# Fitting a nanobody to L-rhamnose mutarotase

A tryptophan sits in a loop of L-rhamnose mutarotase from Blautia, beside a helical surface dotted with charged side chains. This is the site our nanobody addresses. All structures and outcomes here are computed, and none has been tested at the bench.

The target: MKRFGEVIKVKPEKFEEYKKLHNEIWPSIVQKQKEANMQNFTIFYRDGYLFKYFEYVGDNYEEDMKKLAADEENKRWLTFTDPCQEPVETAGEQEWWAPMENIFHIL

The starting nanobody: QVQLQESGGGLVQAGGSLRLSCAASGSTVSNYATTWYRQAPGKQREWVATMTISGRLYYASSVEGRFTLSRDNAKNTVYLQMNSLKPEDTAVYYCNLLYGPADYWGQGTQVTVSS

Backbone model:
């Protein structure tokens, strides 16, 4: 099992839209994330930032992420959610969500 | 009203390179997720590569390291640079633009890789 934390900014004028999208999440997206071996997928908000947490329980993370990227329903979902966001200033050139360092965990 | 024109296909020897272009009119290409698919005769359409609407790049394992997506916003065009081509890359290549319910396809461009 691997634990991931990632951060991005949400556009202030899009935050209510962003919340509504997730409150009405498509059942197909929930299923696709499960098929990609993700669990406990959670997004927190504070001060214009979105903080994503999820756990990966699969055997090949890179292949599972490619399968998600190729999925037509997932691609369409991201065309609604991505315009609500903008990367943090410290995100690398190829990063949308920026990874956060995992500094502490206990069971 | 959105139209896509693929170009850049042709006949090339194995190990060679081609650059495919997908030029858009009637809308701005950067507003869309862009995907290249390919289809050989008698086979199912195969996903090749996607640039998400946020600009993230993903490649099928069969092409990773050899193919590169890019975008030129001034020319309203997405490119697929194909290096180290193999006979199994022979197919019609299709460009797709996606945003919400909108789903646009080009007519395809033939790529033939000879051994």
């Amino acid at each position: 099992m691997k634990r991931f934390g990632e951060v991005i900014k949400v556009k202030p004028e899009k935050f209510e839209e962003y919340k509504k999208l997730h409150n009405e999440i498509w059942p197909s997206i929930v299923q696709k994330q499960k098929e990609a071996n993700m669990q406990n997928f959670t997004i927190f908000y504070r001060d214009g930032y979105l903080f994503k947490y999820f756990e990966y329980v699969g055997d090949n993370y890179e292949e599972d992420m490619k399968k998600l990227a190729a999925d037509e329903e997932n691609k369409r979902w991201l065309t609604f959610t991505d315009p609500c966001q903008e990367p943090v200033e410290t995100a690398g050139e190829q990063e949308w969500w920026a990874p956060m360092e995992n500094i502490f965990h206990i069971l | 009203q959105v139209q896509l024109q693929e170009s850049g296909g042709g006949l090339v020897q194995a190990g060679g390179s081609l650059r495919l272009s997908c030029a858009a009119s009637g809308s701005t290409v950067s507003n869309y997720a862009t995907t290249w698919y390919r289809q050989a005769p008698g086979k199912q359409r195969e996903w090749v590569a996607t640039m998400t609407i946020s600009g993230r790049l993903y490649y099928a394992s069969s092409v990773e390291g050899r193919f590169t997506l890019s975008r030129d916003n001034a020319k309203n065009t997405v490119y697929l640079q194909m290096n180290s081509l193999k006979p199994e890359d022979t197919a019609v290549y299709y460009c797709n633009l996606l945003y919400g319910p909108a789903d646009y396809w080009g007519q395809g461009t033939q790529v033939t890789v000879s051994s």

Numbering runs sequentially along each chain, without an antibody scheme. The binder's CDR2 initially reaches target Asp82 and Trp96, its CDR3 lies against Arg76 and Thr79, and its framework meets Lys66 and Lys75. Every replacement is in the binder, and each mutant is built on and compared with the incumbent, the best design so far.

## Tyrosine 58 to phenylalanine, tyrosine 99 to tryptophan, aspartate 103 to asparagine

Would this mutant bind better or worse than the incumbent?

Prediction: Far worse. In the starting design, Tyr58 in CDR2 rests on target Ala69, while CDR3's Tyr99 meets Thr79 and Asp103 grazes Arg76. The mutant has no reliable placement, so the three effects cannot be separated.

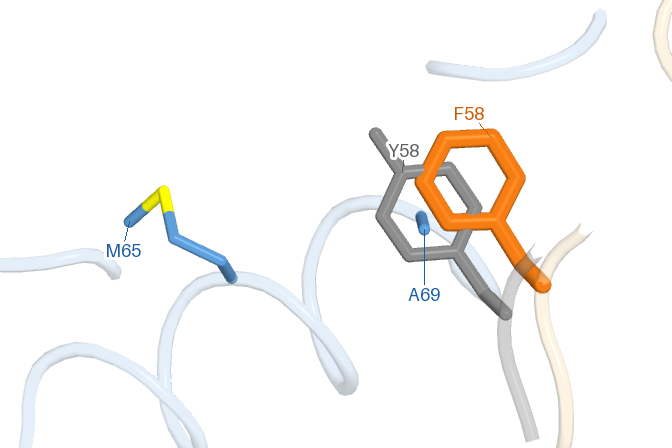
Tyrosine 58 to phenylalanine near target Met65 and Ala69, with the old side chain gray, the new one orange and the target blue. Here and below, any dashes link polar atoms that lie close in one sampled model; a bond that most other predictions lack is treated as absent in the text.

## Tyrosine 99 to aspartate, alanine 102 to lysine

Would these replacements be worth keeping?

Prediction: No, binding declines sharply, and the pose becomes uncertain. Aspartate removes the ring lying on target Thr79, and lysine adds positive charge where Ala102 brushes target Arg76. Either could be costly.

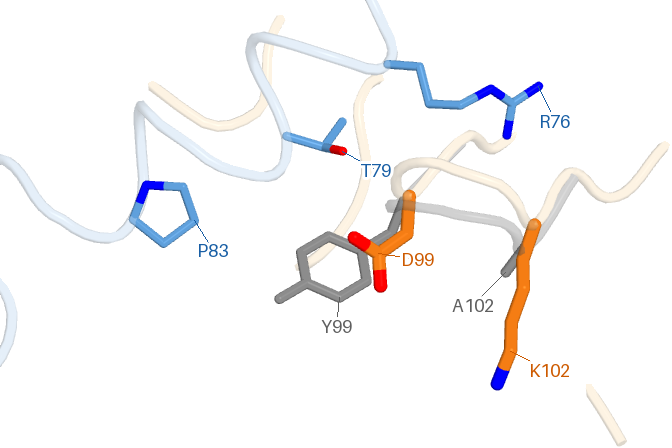
Tyrosine 99 to aspartate and alanine 102 to lysine, overlaid on the earlier pose near target Arg76, Thr79 and Pro83.

## Valine 29 to isoleucine, threonine 34 to valine, tyrosine 58 to phenylalanine

Is this mutant worth making for tighter binding?

Prediction: Yes, likely worth it. Neither CDR1 position touches the target steadily, before or after. Phe58 keeps the contact with target Ala69, while binder Tyr99 eases off Thr79. The contacts don't explain the gain, but all three replacements carry forward.

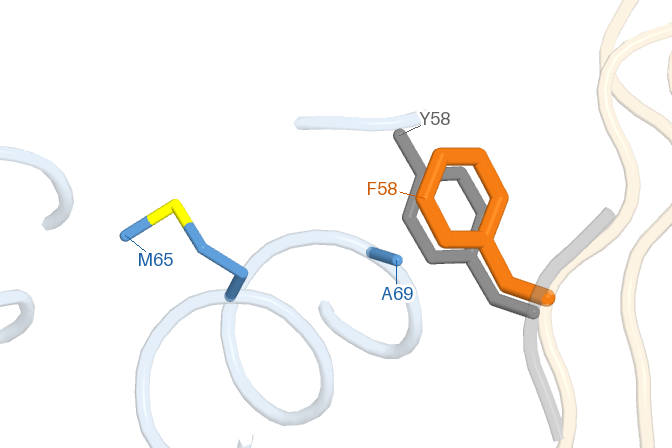
Tyrosine 58 to phenylalanine beside target Met65 and Ala69.

## Phenylalanine 58 to tyrosine

With the hydroxyl restored, how would this mutant bind compared with the incumbent?

Prediction: Worse. Both rings sit against target Ala69, whose methyl group offers a hydroxyl no partner, which may explain the preference. This isolates a benefit from Phe58, which stays.

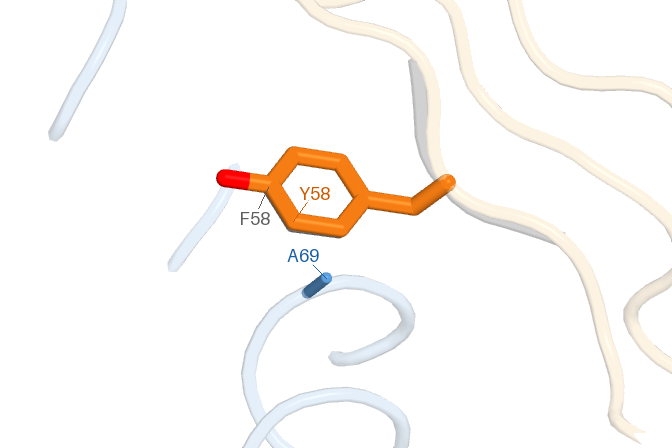
Phenylalanine 58 to tyrosine beside target Ala69.

## Serine 54 to tyrosine, leucine 98 to aspartate, glycine 100 to aspartate

Would adopting this trio help?

Prediction: No, binding falls steeply, with no dependable pose. In the incumbent, CDR2's Ser54 hydrogen-bonds to target Asp82 and touches Trp96. In CDR3, Leu98 leans on target Lys75 and Arg76, and Gly100's backbone bonds to Arg76 and Thr79. Added bulk or charge could disturb any of these.

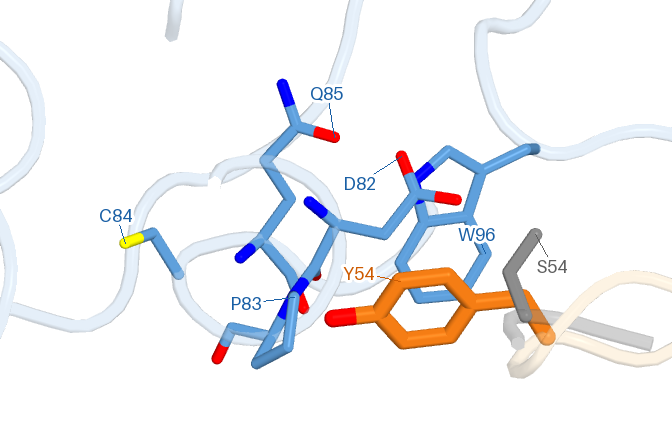
Serine 54 to tyrosine, overlaid on the earlier pose near target Asp82, Pro83 and Trp96.

## Threonine 28 to asparagine

Does this mutant merit synthesis?

Prediction: Probably not; binding looks unchanged. Neither side chain at this CDR1 position engages the target steadily. Binder Trp47 picks up a contact with target Lys66, but the incumbent stands.

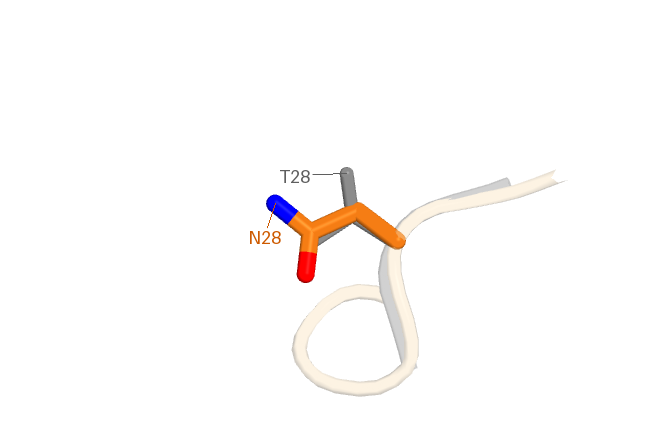
Threonine 28 to asparagine, with no target residue close enough to draw.

## Serine 54 to phenylalanine, tyrosine 59 to valine, aspartate 103 to glutamate

Is binding stronger or weaker with these three?

Prediction: Much weaker, and no clear pose emerges. Phenylalanine cannot make Ser54's hydrogen bond to target Asp82. Glutamate lengthens the side chain that now forms a salt bridge with target Arg76, while Tyr59 only skims target Lys66. The blame cannot be assigned.

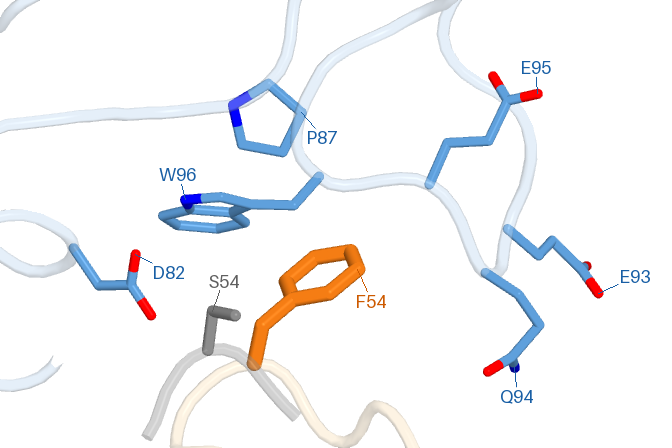
Serine 54 to phenylalanine near target Asp82, Gln94 and Trp96.

## Threonine 52 to asparagine

Is this replacement one to keep?

Prediction: No, binding drops heavily. Thr52 in CDR2 makes only glancing contact with target Asp82, yet the mutant has no trustworthy pose. A more polar amide may suit this spot poorly, though the contacts don't show why.

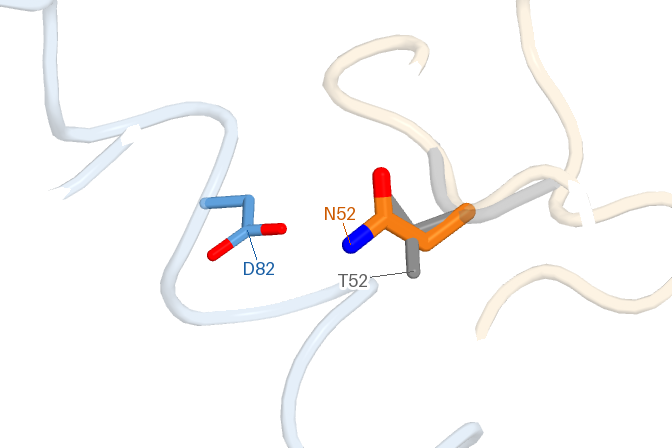
Threonine 52 to asparagine, overlaid on the earlier pose near target Asp82.

## Serine 54 to methionine

Should we make this one for a tighter grip?

Prediction: No, it probably binds far worse. Met54 still touches target Asp82 and Trp96, but the hydrogen bond to Asp82 is gone. A long, greasy side chain seems a poor fit beside that carboxylate.

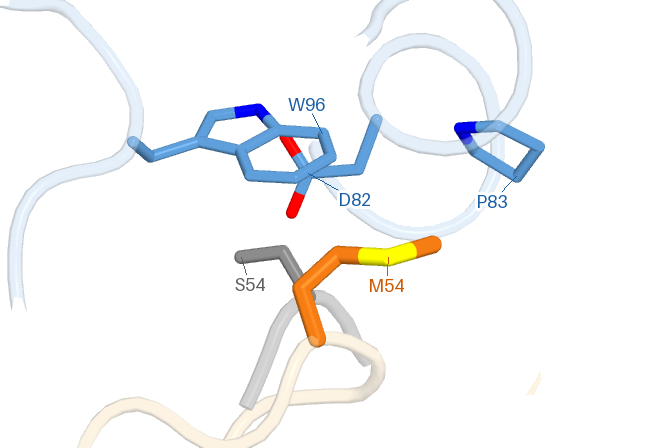
Serine 54 to methionine beside target Asp82, Pro83 and Trp96.

## Alanine 33 to leucine, isoleucine 53 to leucine

Would this pair bind better or worse?

Prediction: Better. Ala33 in CDR1 scarcely reaches target Thr79, whereas Leu33 presses against both Thr79 and Lys75. In CDR2, position 53 keeps Thr79 and lets go of Asp82. Binder Leu98 also gains Thr79, while Thr35 loses its hydrogen bond to Lys75 and Ser54 sits less snugly on Asp82.

Fuller nonpolar cover of target Thr79 may be the benefit, though neither leucine is tested alone. Both join the incumbent.

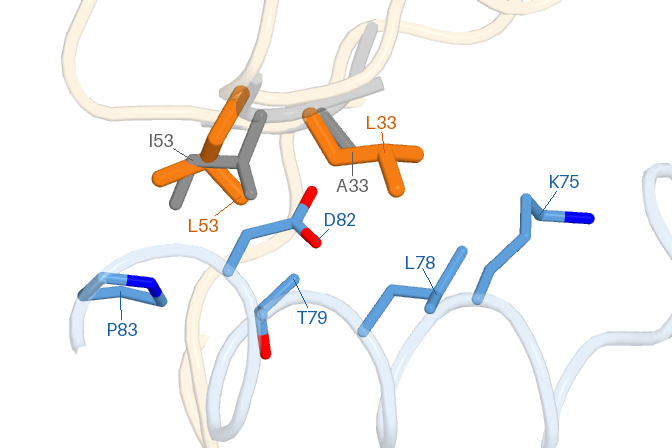
Alanine 33 to leucine and isoleucine 53 to leucine near target Lys75, Thr79 and Asp82.

## Leucine 98 to isoleucine, proline 101 to serine

Are these CDR3 replacements worth adopting?

Prediction: No, binding suffers badly, and the placement is uncertain. Leu98 spans target Lys75, Arg76 and Thr79, while Pro101 lightly touches Arg76 and Phe80. Moving leucine's branch point or losing proline's rigidity could unsettle the loop.

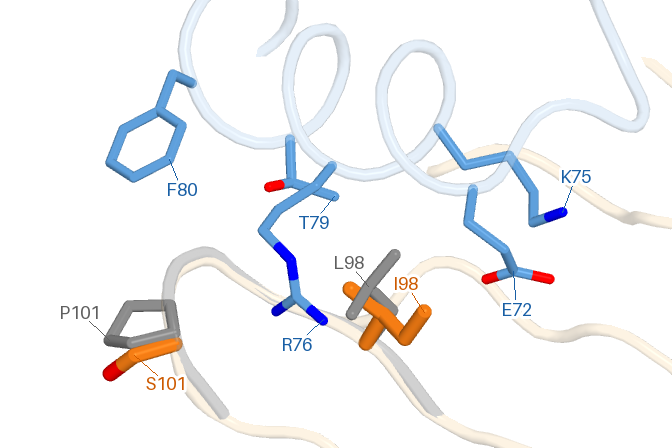
Leucine 98 to isoleucine and proline 101 to serine, overlaid on the earlier pose near target Lys75, Arg76, Thr79 and Phe80.

## Leucine 53 to threonine, tyrosine 99 to phenylalanine

Is this mutant a candidate for synthesis?

Prediction: No, it likely binds much worse, with no convincing pose. Threonine shortens the side chain covering target Thr79, and phenylalanine removes the hydroxyl from a ring that brushes Thr79 and Pro83. Either may matter.

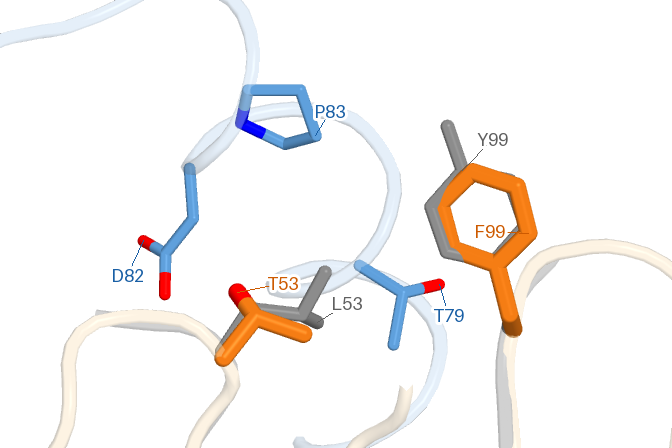
Leucine 53 to threonine and tyrosine 99 to phenylalanine, overlaid on the earlier pose near target Thr79, Asp82 and Pro83.

## Serine 54 to asparagine, leucine 57 to asparagine, glycine 100 to arginine

How would binding compare with the incumbent's?

Prediction: Far worse, with the pose unresolved. Ser54's hydroxyl at target Asp82 becomes a larger amide, and Leu57, just touching target Gln94, turns polar. Arginine brings bulk and like charge to where Gly100's backbone meets target Arg76. No single cause is isolated.

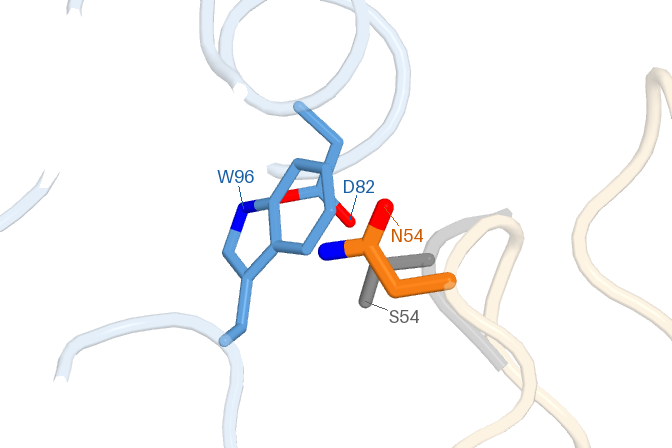
Serine 54 to asparagine, overlaid on the earlier pose near target Asp82 and Trp96.

## Leucine 53 to methionine, serine 54 to threonine

Would this pair be worth retaining?

Prediction: Not especially; binding barely changes. Met53 keeps target Thr79 and adds Pro83. Thr54 preserves the hydrogen bond to Asp82 and the contact with Trp96, suggesting that a small hydroxyl side chain fits here. A hydrogen bond to target Lys66 shifts from binder Ser61 to Tyr59's backbone, and the incumbent stays.

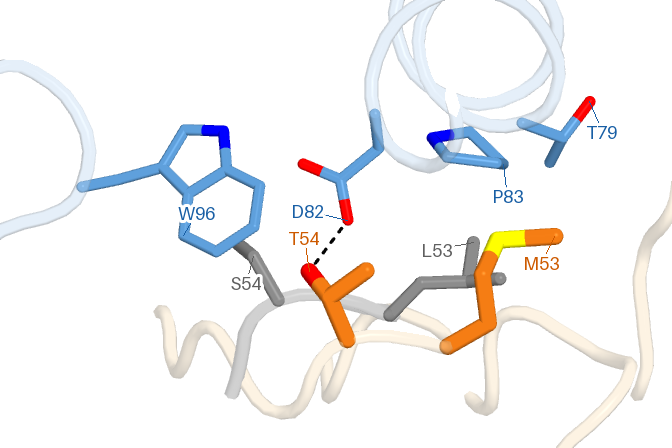
Leucine 53 to methionine and serine 54 to threonine beside target Thr79, Asp82, Pro83 and Trp96.

## Arginine 56 to leucine

Is this one worth synthesizing?

Prediction: No, it probably binds far more weakly, and no firm pose is found. In the incumbent, CDR2's Arg56 forms a salt bridge with target Asp82 and lies against Trp96. Leucine lacks both the reach and the polar tip, a plausible reason for the loss.

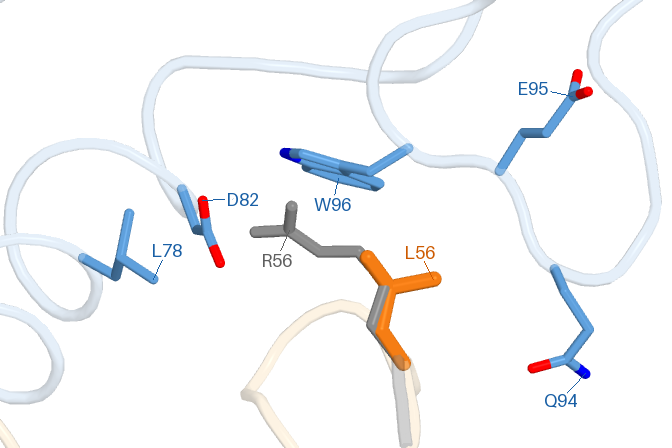
Arginine 56 to leucine near target Asp82, Gln94 and Trp96.

## Threonine 52 to phenylalanine

Would this mutant bind better or worse?

Prediction: Far better. Thr52 only grazes target Leu78 and Asp82, while Phe52 nestles against Ala69, Lys75 and Leu78. Binder Trp47 gains Ala69, Leu53 gains Pro83, and Leu57's backbone bonds to Gln94.

Binder Ser54 and Arg56 both lose their bonds to target Asp82, so those are evidently dispensable here. The ring seems to fill a nonpolar patch, which would also fit asparagine's poor showing. Phe52 is kept.

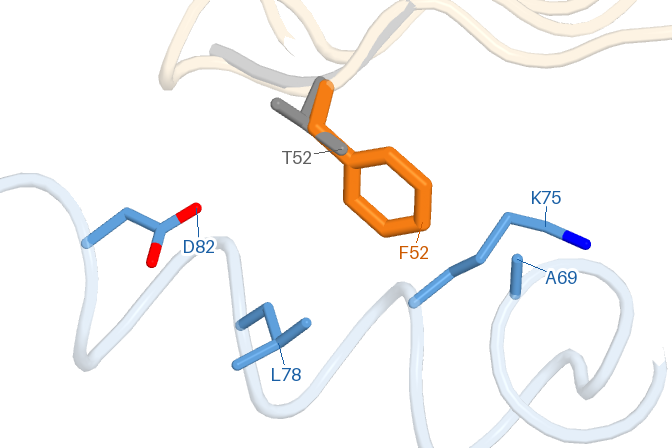
Threonine 52 to phenylalanine among target Ala69, Lys75, Leu78 and Asp82.

## What this target wants

The best design carries Ile29, Leu33, Val34, Phe52, Leu53 and Phe58. It is predicted to bind far better than the start, with a confidently modelled interface.

Its sequence: QVQLQESGGGLVQAGGSLRLSCAASGSTISNYLVTWYRQAPGKQREWVATMFLSGRLFYASSVEGRFTLSRDNAKNTVYLQMNSLKPEDTAVYYCNLLYGPADYWGQGTQVTVSS

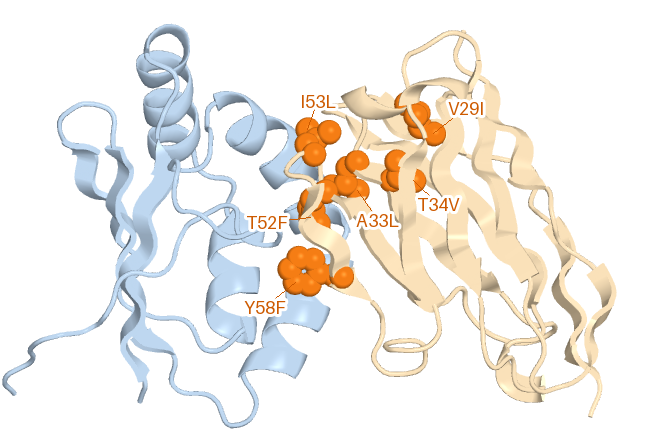
The final complex, with the target pale blue, the binder pale orange and side chains that differ from the start as orange spheres.

The predictions favor nonpolar cover of the target's helical face. Binder Phe52 and Phe58, each supported by a single replacement, meet target Ala69, with Phe52 also reaching Lys75 and Leu78. Binder Leu33, Leu53 and Leu98 surround target Thr79.

They also favor keeping the polar border: a small hydroxyl side chain at binder position 54 and Arg56, both against target Trp96. Binder Gly100 and Asp103 hold target Arg76, though they are changed only in combinations. In the framework, Tyr37 bonds to target Glu72 and Lys75, and Ser61 and Glu64 to Lys66.

The clearest things to avoid, by these predictions, are asparagine at binder position 52, methionine and probably other bulky residues at 54, leucine at 56 and tyrosine at 58. Every mutant that alters CDR3 also fares far worse, so that loop looks best left alone.